# Side-chain replacements in a minibinder for a chorismate mutase domain-containing protein

The target is a chorismate mutase domain-containing protein from Haloarculaceae.

Target sequence: MERNHTKGVDVPPQTDDPTETDLEQVRASIADIDRQITELLETRTKLAKRAGELKLQSDDHDFVDEAQSDRVVERAREYAVDRDVDENVVSAAFRLFVHMGMTAEWRDRTARETTGDAPDRL

Starting binder sequence: MSWLEELLREAERDFSEDPAAWAYARWSLGFLRDMVRDGFLTPRQARRLGRRFLRDHRRRFRAYLRARA

The predicted pose of the binder on its target:
């Protein structure tokens, strides 16, 4: 008879249903994924703000580039191809991420003007 | 749709003097329209989010204008 080394694993108080314990573990894994998604959204937002700065330097008068936004969403649909995710839901999520980035661009632009911390770009 | 037209009139009144502020408002309300069209929001949800957006955008835009005065 071999000993099972899993015997000493902590069992949370009031855990009397193995299915409920498994559900708690799945939820913990999802929460960790959500944290990683949030970190990626921060990185994406920083890049969106850098893109906004470059648009200002290039004498680009259009704050909104609808064609570029459409390309981002279309590319995201391609990421979903042959994956176990809904392409329309992925598309909608990336429309939201585009909006998040544009909001950050606007806030960064208006904060620079309101703080007097506008850099001399030369 | 009547909620979108109402909000766009408010946004034009408040932001049309600044092309970037107006373009951002148009895009943001258009995004809510698209979410309703595609079934991810109800019209009521979109109207609520749109009013919150306009309130926040107006506040930030007024602060931006004061700093440039």
């Amino acid at each position: 008879m071999e000993r099972n080394h899993t015997k000493g694993v902590d069992v949370p108080p009031q855990t009397d249903d193995p299915t409920e314990t498994d559900l708690e573990q799945v939820r913990a894994s999802i929460a960790d994924i959500d944290r990683q998604i949030t970190e990626l959204l921060e990185t994406r937002t920083k890049l969106a703000k850098r893109a906004g700065e470059l648009k200002l330097q290039s004498d680009d008068h259009d704050f909104v580039d609808e064609a570029q936004s459409d390309r981002v969403v279309e590319r995201a649909r391609e990421y979903a191809v042959d994956r176990d995710v809904d392409e329309n839901v992925v598309s909608a999520a990336f429309r939201l991420f585009v909006h998040m980035g544009m909001t950050a661009e606007w806030r960064d632009r208006t904060a620079r003007e309101t703080t007097g911390d506008a850099p001399d770009r030369l | 749709m009547s909620w979108l037209e109402e909000l766009l009139r408010e946004a034009e009144r408040d932001f049309s003097e600044d092309p970037a502020a107006w373009a951002y408002a148009r895009w943001s309300l258009g995004f809510l329209r698209d979410m309703v069209r595609d079934g991810f929001l109800t019209p009521r949800q979109a109207r609520r989010l749109g009013r919150r957006f306009l309130r926040d955008h107006r506040r930030r835009f007024r602060a931006y204008l004061r700093a440039r005065a």

All structures and binding effects described here come from computation rather than measurement.

## Round 1

The binder receives two replacements, Ala21 to Glu and Arg60 to Glu. Ala21, in helix 2, rests against the target's Trp106, while Arg60, in helix 3, meets target Thr110 and the similarly charged Arg107.

The predicted effect is negative, and the starting design remains the incumbent. No reliable complex emerges. Reversing the charge at 60 could relieve repulsion, but a carboxylate at 21 may sit poorly against an indole ring.

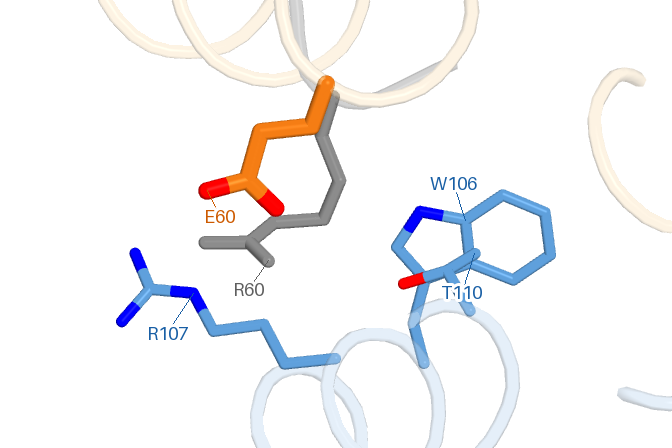
Arg60 to Glu, laid onto the earlier pose near Trp106, Arg107 and Thr110, with the old side chain gray, the new one orange and target residues blue. Throughout, dashed lines are the polar contacts of just the one model drawn; the text counts only contacts that most of the models share.

## Round 2

Ala21 to Lys is paired with Met35 to Leu. In helix 2, Ala21 contacts the target's Trp106 and Met35 only grazes its Ala92.

Predicted binding is weaker, so neither is kept. The pose is again uncertain. Position 21 may lack room for long, charged side chains, although neither replacement there is tested alone.

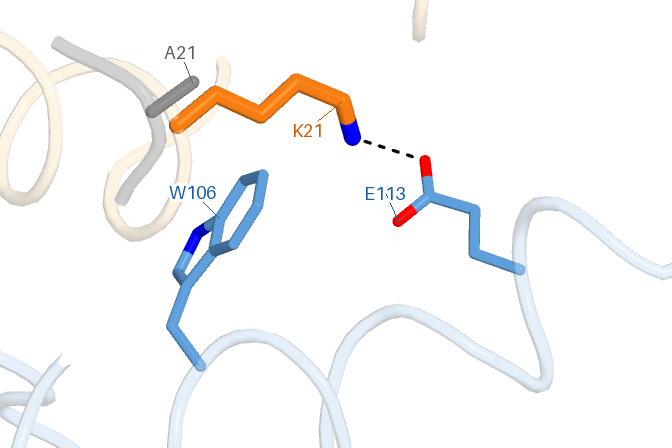
Ala21 to Lys, with target Trp106 and Glu113.

## Round 3

The replacements are Phe31 to Leu and Arg60 to Tyr. Phe31, in helix 2, lies against the target's Arg95 and Leu96, and Arg60 against its Arg107 and Thr110.

The pair is predicted to be advantageous and forms the new incumbent. Leu31 contacts target Arg95 and His99, Tyr60 meets Arg107 and Pro119, and the binder's Met35 now reaches Leu96. Exchanging a repelling charge for an aromatic ring plausibly helps, but the credit cannot be divided.

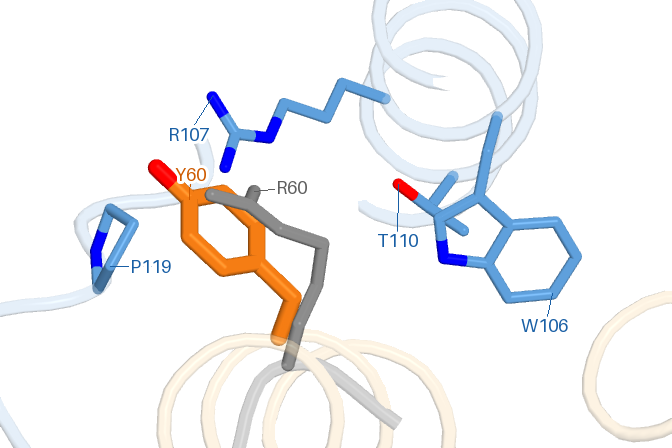
Arg60 to Tyr, with target Trp106, Arg107, Thr110 and Pro119.

## Round 4

Asp38 to Ser alters a helix 2 residue that forms a salt bridge with the target's Arg95.

The variant is expected to be a much weaker binder and is dropped. It cannot be placed reliably on the target. Serine is short and neutral, so loss of the charge pairing is the likely cause.

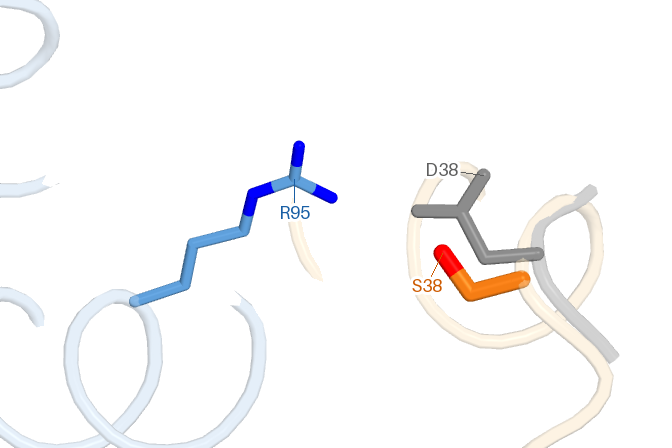
Asp38 to Ser, laid onto the earlier pose beside target Arg95.

## Round 5

This round combines Ala20 to Leu, Arg59 to His and Ala67 to Ser. Ala20, in helix 2, contacts the target's Phe63. In helix 3, Arg59 brushes target Pro119 and Leu122, and Ala67 rests on Thr114.

The set is predicted to be severely damaging, and the incumbent stands. Without a dependable pose, crowding by the larger Leu20 is only one possible explanation.

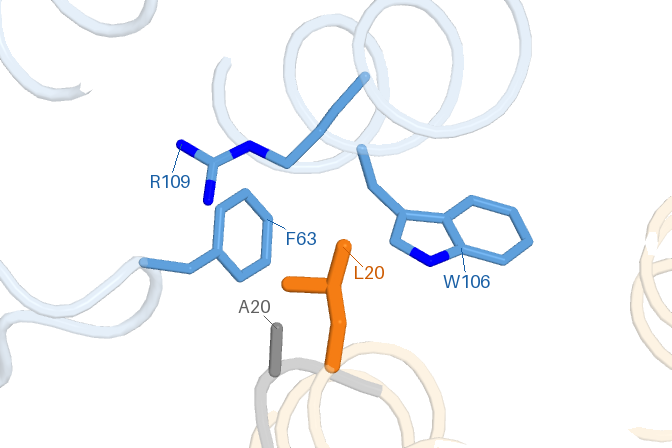
Ala20 to Leu, with target Phe63, Trp106 and Arg109.

## Round 6

The binder takes Asp18 to Val, His57 to Ile and Ala67 to Leu. Asp18, in a loop, skims the target's Trp106, His57 in helix 3 leans on that same ring, and Ala67 contacts target Thr114.

Predicted binding is far weaker, and all are discarded. No trustworthy arrangement is found. Losing the flat histidine ring beside Trp106 may contribute, despite the added hydrophobicity.

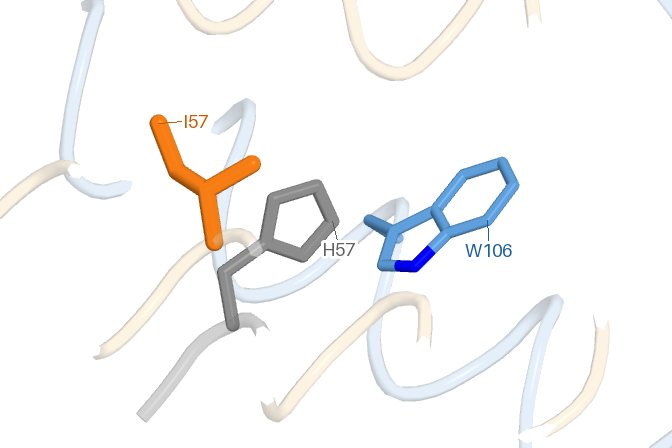
His57 to Ile, with target Trp106.

## Round 7

Phe40 to Ile changes a loop residue that covers the target's Val89 and Ala92.

This is predicted to diminish binding, so Phe40 stays. The variant's position on the target is unresolved. Isoleucine is also nonpolar, which suggests that this patch needs the reach or flat face of phenylalanine.

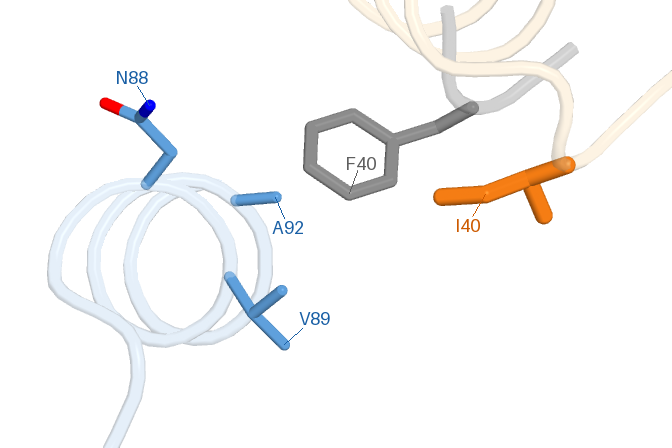
Phe40 to Ile, with target Asn88, Val89 and Ala92.

## Round 8

Tyr60 to Trp enlarges the ring that lies against the target's Arg107 and Pro119.

The replacement is predicted to boost binding and joins the incumbent. Trp60 contacts target Trp106 and Arg107 and hydrogen-bonds to Thr110. The indole probably suits this site by offering both a broad surface for aromatic and cationic neighbors and an NH donor.

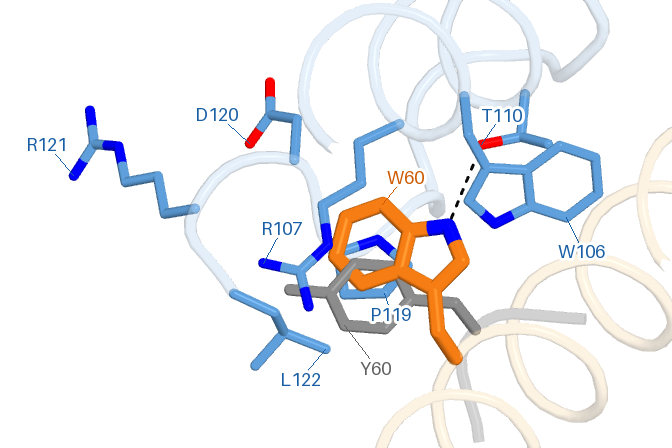
Tyr60 to Trp, with target residues including Trp106, Arg107, Thr110 and Pro119.

## Round 9

The sole replacement is Met35 to Phe. In the incumbent, the methionine makes only marginal contact with the target's Leu96.

The predicted effect is positive, and Phe35 is carried forward. Its ring settles against target Ala92, Arg95 and Leu96, apparently filling a largely nonpolar space that the flexible methionine leaves open.

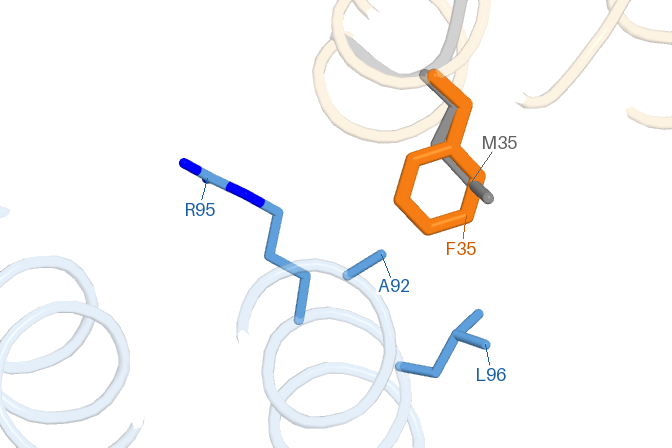
Met35 to Phe, with target Ala92, Arg95 and Leu96.

## Round 10

Phe35 to Trp accompanies Arg68 to His. Phe35 sits against the target's Ala92, Arg95 and Leu96, while Arg68, in helix 3, just reaches its Glu113.

The variant is expected to be a far weaker binder and is set aside. It yields no credible pose. Tryptophan may overfill the space at 35, though losing a positive charge near target Glu113 could also matter.

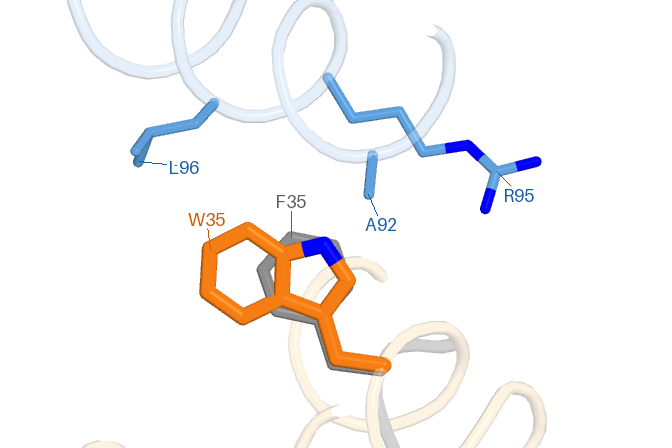
Phe35 to Trp, with target Ala92, Arg95 and Leu96.

## Round 11

The replacements are Leu31 to Phe, Phe35 to Ile and Phe61 to Tyr. Leu31 contacts the target's Arg95 and His99, Phe35 its Ala92, Arg95 and Leu96, and Phe61, in helix 3, its Trp106.

Together they are predicted to be highly damaging, and none is retained. The complex is too uncertain to interpret. Moving the ring from 35 to 31 may spoil the fit, or the added hydroxyl at 61 may lack a partner.

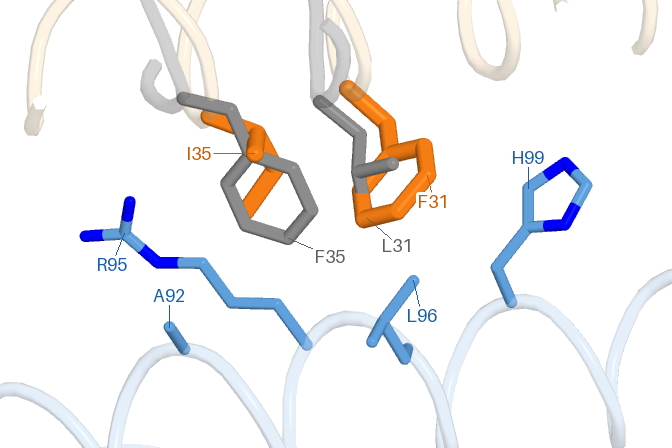
Leu31 to Phe and Phe35 to Ile, with target Ala92, Arg95, Leu96 and His99.

## Round 12

His57 to Asn exchanges the imidazole that rests on the target's Trp106 for an amide.

Predicted binding is much weaker, so His57 remains. Asn57 only skirts target Trp106 and Arg107. The binder's Ala20 also loses contact with Trp106, although Trp60 gains packing against target Thr110. Together with round 6, this suggests that the ring at 57 matters more than polarity or hydrophobicity alone.

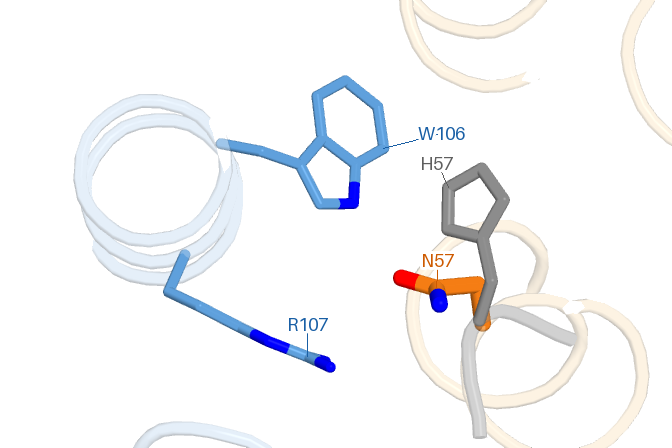
His57 to Asn, with target Trp106 and Arg107.

## Round 13

Leu31 to Lys is combined with Trp60 to Phe. Leu31 adjoins the target's Arg95 and His99, while Trp60 contacts its Trp106 and Arg107 and hydrogen-bonds to Thr110.

The predicted effect is strongly negative, leaving the incumbent unchanged. No convincing binding mode appears. Lysine would bring a positive charge near target Arg95, and phenylalanine cannot supply the indole's hydrogen bond, so either could be responsible.

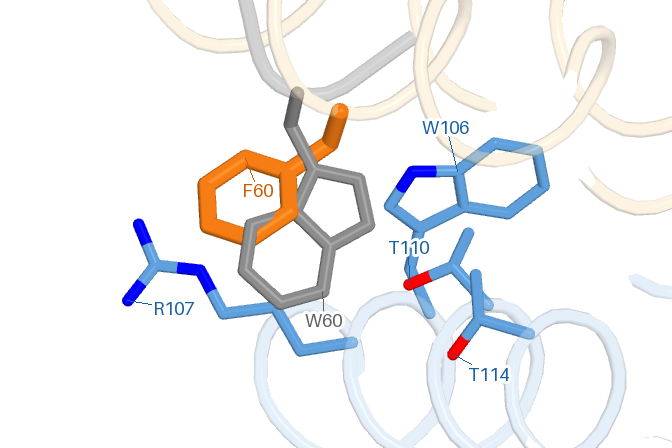
Trp60 to Phe, with target Trp106, Arg107, Thr110 and Thr114.

## Round 14

Helix 2 receives Tyr24 to Leu, Trp27 to Phe and Asp38 to Glu. Tyr24 contacts the target's Phe63, Met102, Thr103 and Trp106, with a hydrogen bond to Thr103. Trp27 meets target Val64, Ser69, Val98, His99 and Met102. Asp38 has no persistent partner in this incumbent.

The variant is expected to be a stronger binder and becomes the incumbent. Leu24 keeps target Met102, Thr103 and Trp106, Phe27 keeps all its predecessor's partners except Ser69, and Glu38 forms a salt bridge with Arg95. The binder's Ser28 and Phe53 gain packing on target His99, and its Asp56 on target Leu122. Binder Ala20 loses Trp106, while binder Arg37 no longer lies near the like-charged Arg95. Smaller side chains may let the helix seat better, and glutamate has a longer reach, but these effects are not separated.

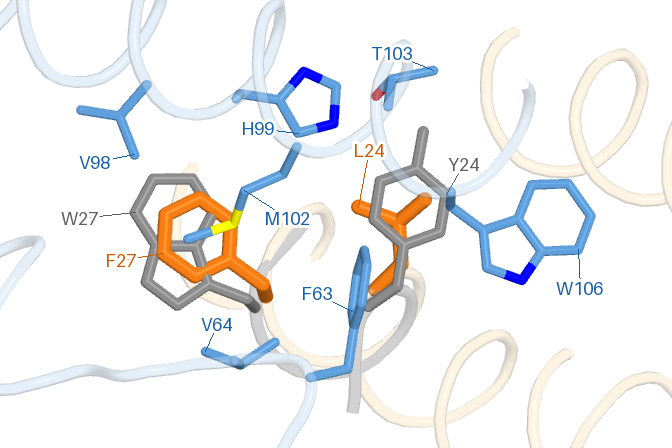
Trp27 to Phe and Tyr24 to Leu, with target residues including Val64, His99, Met102, Thr103 and Trp106.

## Round 15

Leu31 to Phe is tried with Arg59 to Ala. Leu31 now contacts the target's Arg95, Leu96 and His99, and Arg59 lies along its Leu122.

The pair is predicted to diminish binding and is not adopted. Phe31 loses target Arg95, and Ala59 has no lasting contact. The binder's Ser28, Asp56 and Trp60 also lose packing on target His99, Leu122 and Pro119, respectively. A preference for leucine at 31 would fit rounds 3 and 11, but shortening Arg59 may matter as much.

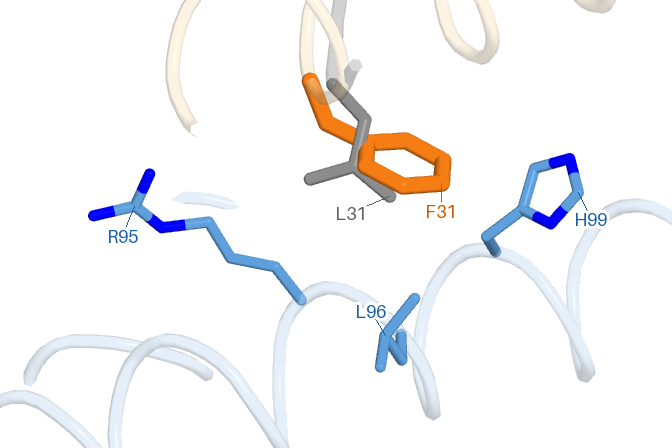
Leu31 to Phe, with target Arg95, Leu96 and His99.

## Round 16

Asp34 to Ser affects a helix 2 residue at the fringe of the target's Arg95.

Predicted binding is weaker, and Asp34 is retained. Ser34 gains a hydrogen bond to target Arg95, while the binder's Asp56 loses target Leu122. A negative charge near the arginine may be worth more than a neutral hydrogen bond.

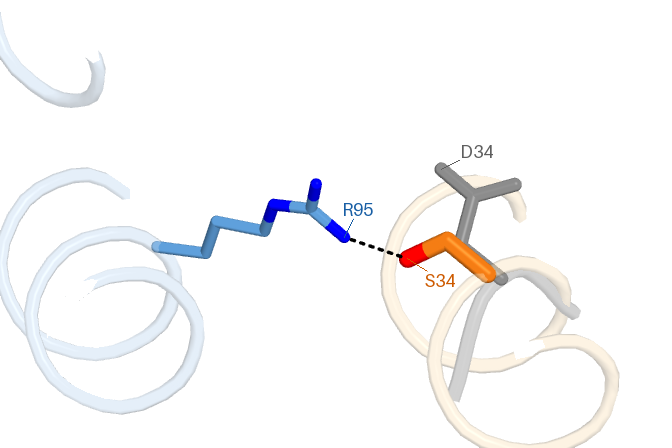
Asp34 to Ser, with target Arg95.

## Round 17

Tyr64 to Asn changes a helix 3 residue that covers the target's Thr110 and Thr114 and hydrogen-bonds to its Glu113.

The replacement is predicted to be damaging, so the incumbent holds. Asn64 still touches target Thr110 and hydrogen-bonds to Thr114, but misses Glu113. The binder's Asp56 and Arg59 lose target Leu122, and its Trp60 loses Pro119. Tyrosine's length and surface probably help hold helix 3 in place.

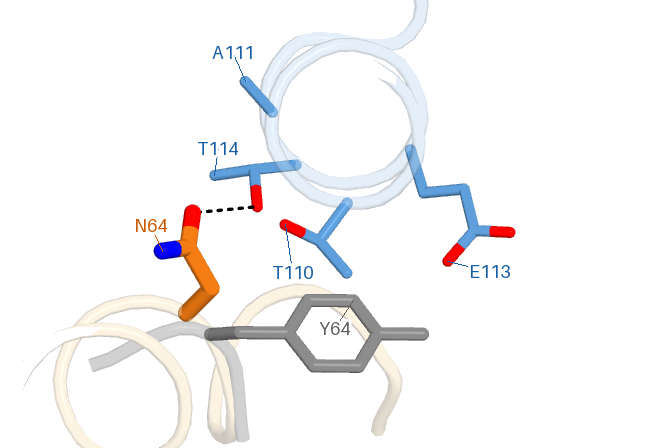
Tyr64 to Asn, with target Thr110, Ala111, Glu113 and Thr114.

## Round 18

This round brings together Ala20 to Ile, Leu31 to Lys and Ala67 to Thr. Ala20 contacts the target's Phe63, Leu31 its Arg95, Leu96 and His99, and Ala67 its Thr114.

The predicted effect is sharply negative, and all are dropped. Ile20 and Thr67 keep the same partners, but Lys31 retains only the like-charged Arg95. Binder Phe27 gains target Glu66 and Ser69, while Leu24 loses target Thr103, and Asp56 and Arg59 lose target Leu122. As in round 13, the lysine is a plausible but unproven cause.

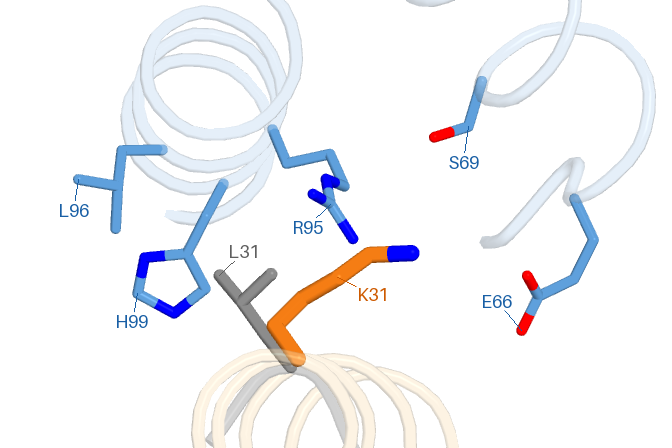
Leu31 to Lys, with target residues including Arg95, Leu96 and His99.

## Round 19

Leu24 to His puts a polar ring where leucine contacts the target's Met102, Thr103 and Trp106.

The variant is expected to be a much weaker binder and is not kept. His24 preserves those contacts and adds a hydrogen bond to target Thr103, and binder Tyr64 gains target Ala111. However, the binder's Asp56, Arg59 and Trp60 lose their hold on target Leu122 and Pro119. Burying an imidazole probably costs more than the bond returns, consistent with tyrosine's bond to Thr103 being dispensable in round 14.

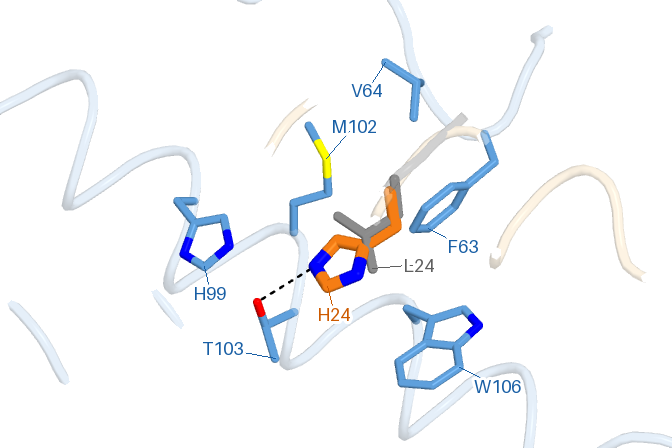
Leu24 to His, with target residues including Met102, Thr103 and Trp106.

## Final design and the target's preferences

The best design is the incumbent from round 14. It carries Tyr24 to Leu, Trp27 to Phe, Phe31 to Leu, Met35 to Phe, Asp38 to Glu and Arg60 to Trp. Its predicted binding is far stronger than that of the starting design, and its interface is modelled with confidence.

Final binder sequence: MSWLEELLREAERDFSEDPAAWALARFSLGLLRDFVREGFLTPRQARRLGRRFLRDHRRWFRAYLRARA

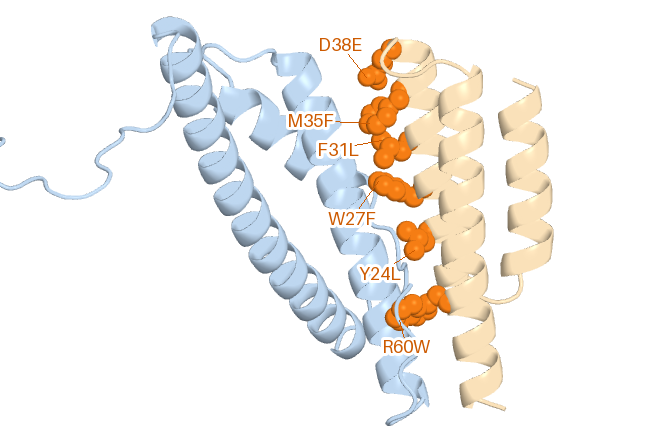
The final complex, with the target pale blue, the binder pale orange and the side chains that differ from the start as orange spheres.

Along helix 2 and the following loop, the predictions favor nonpolar side chains of well-matched size. Binder Leu24 and Phe27 flank the target's Met102, Leu31 and Phe35 cover its Leu96, and Phe40 caps its Val89 and Ala92. They also favor acids at binder positions 34 and 38, near target Arg95.

On helix 3, the predictions favor rings. The binder's His57, Trp60 and Phe61 gather around target Trp106, with Trp60 hydrogen-bonding to target Thr110 and Tyr64 to target Glu113.

They disfavor histidine at binder position 24, serine at 34 or 38, isoleucine at 40 and asparagine at 57 or 64. Evidence from combined replacements also argues, less firmly, against lysine or phenylalanine at 31, tryptophan at 35 and enlarging the alanines at 20, 21 and 67. In these models, a new hydrogen bond does not make up for lost nonpolar packing or a lost complementary charge.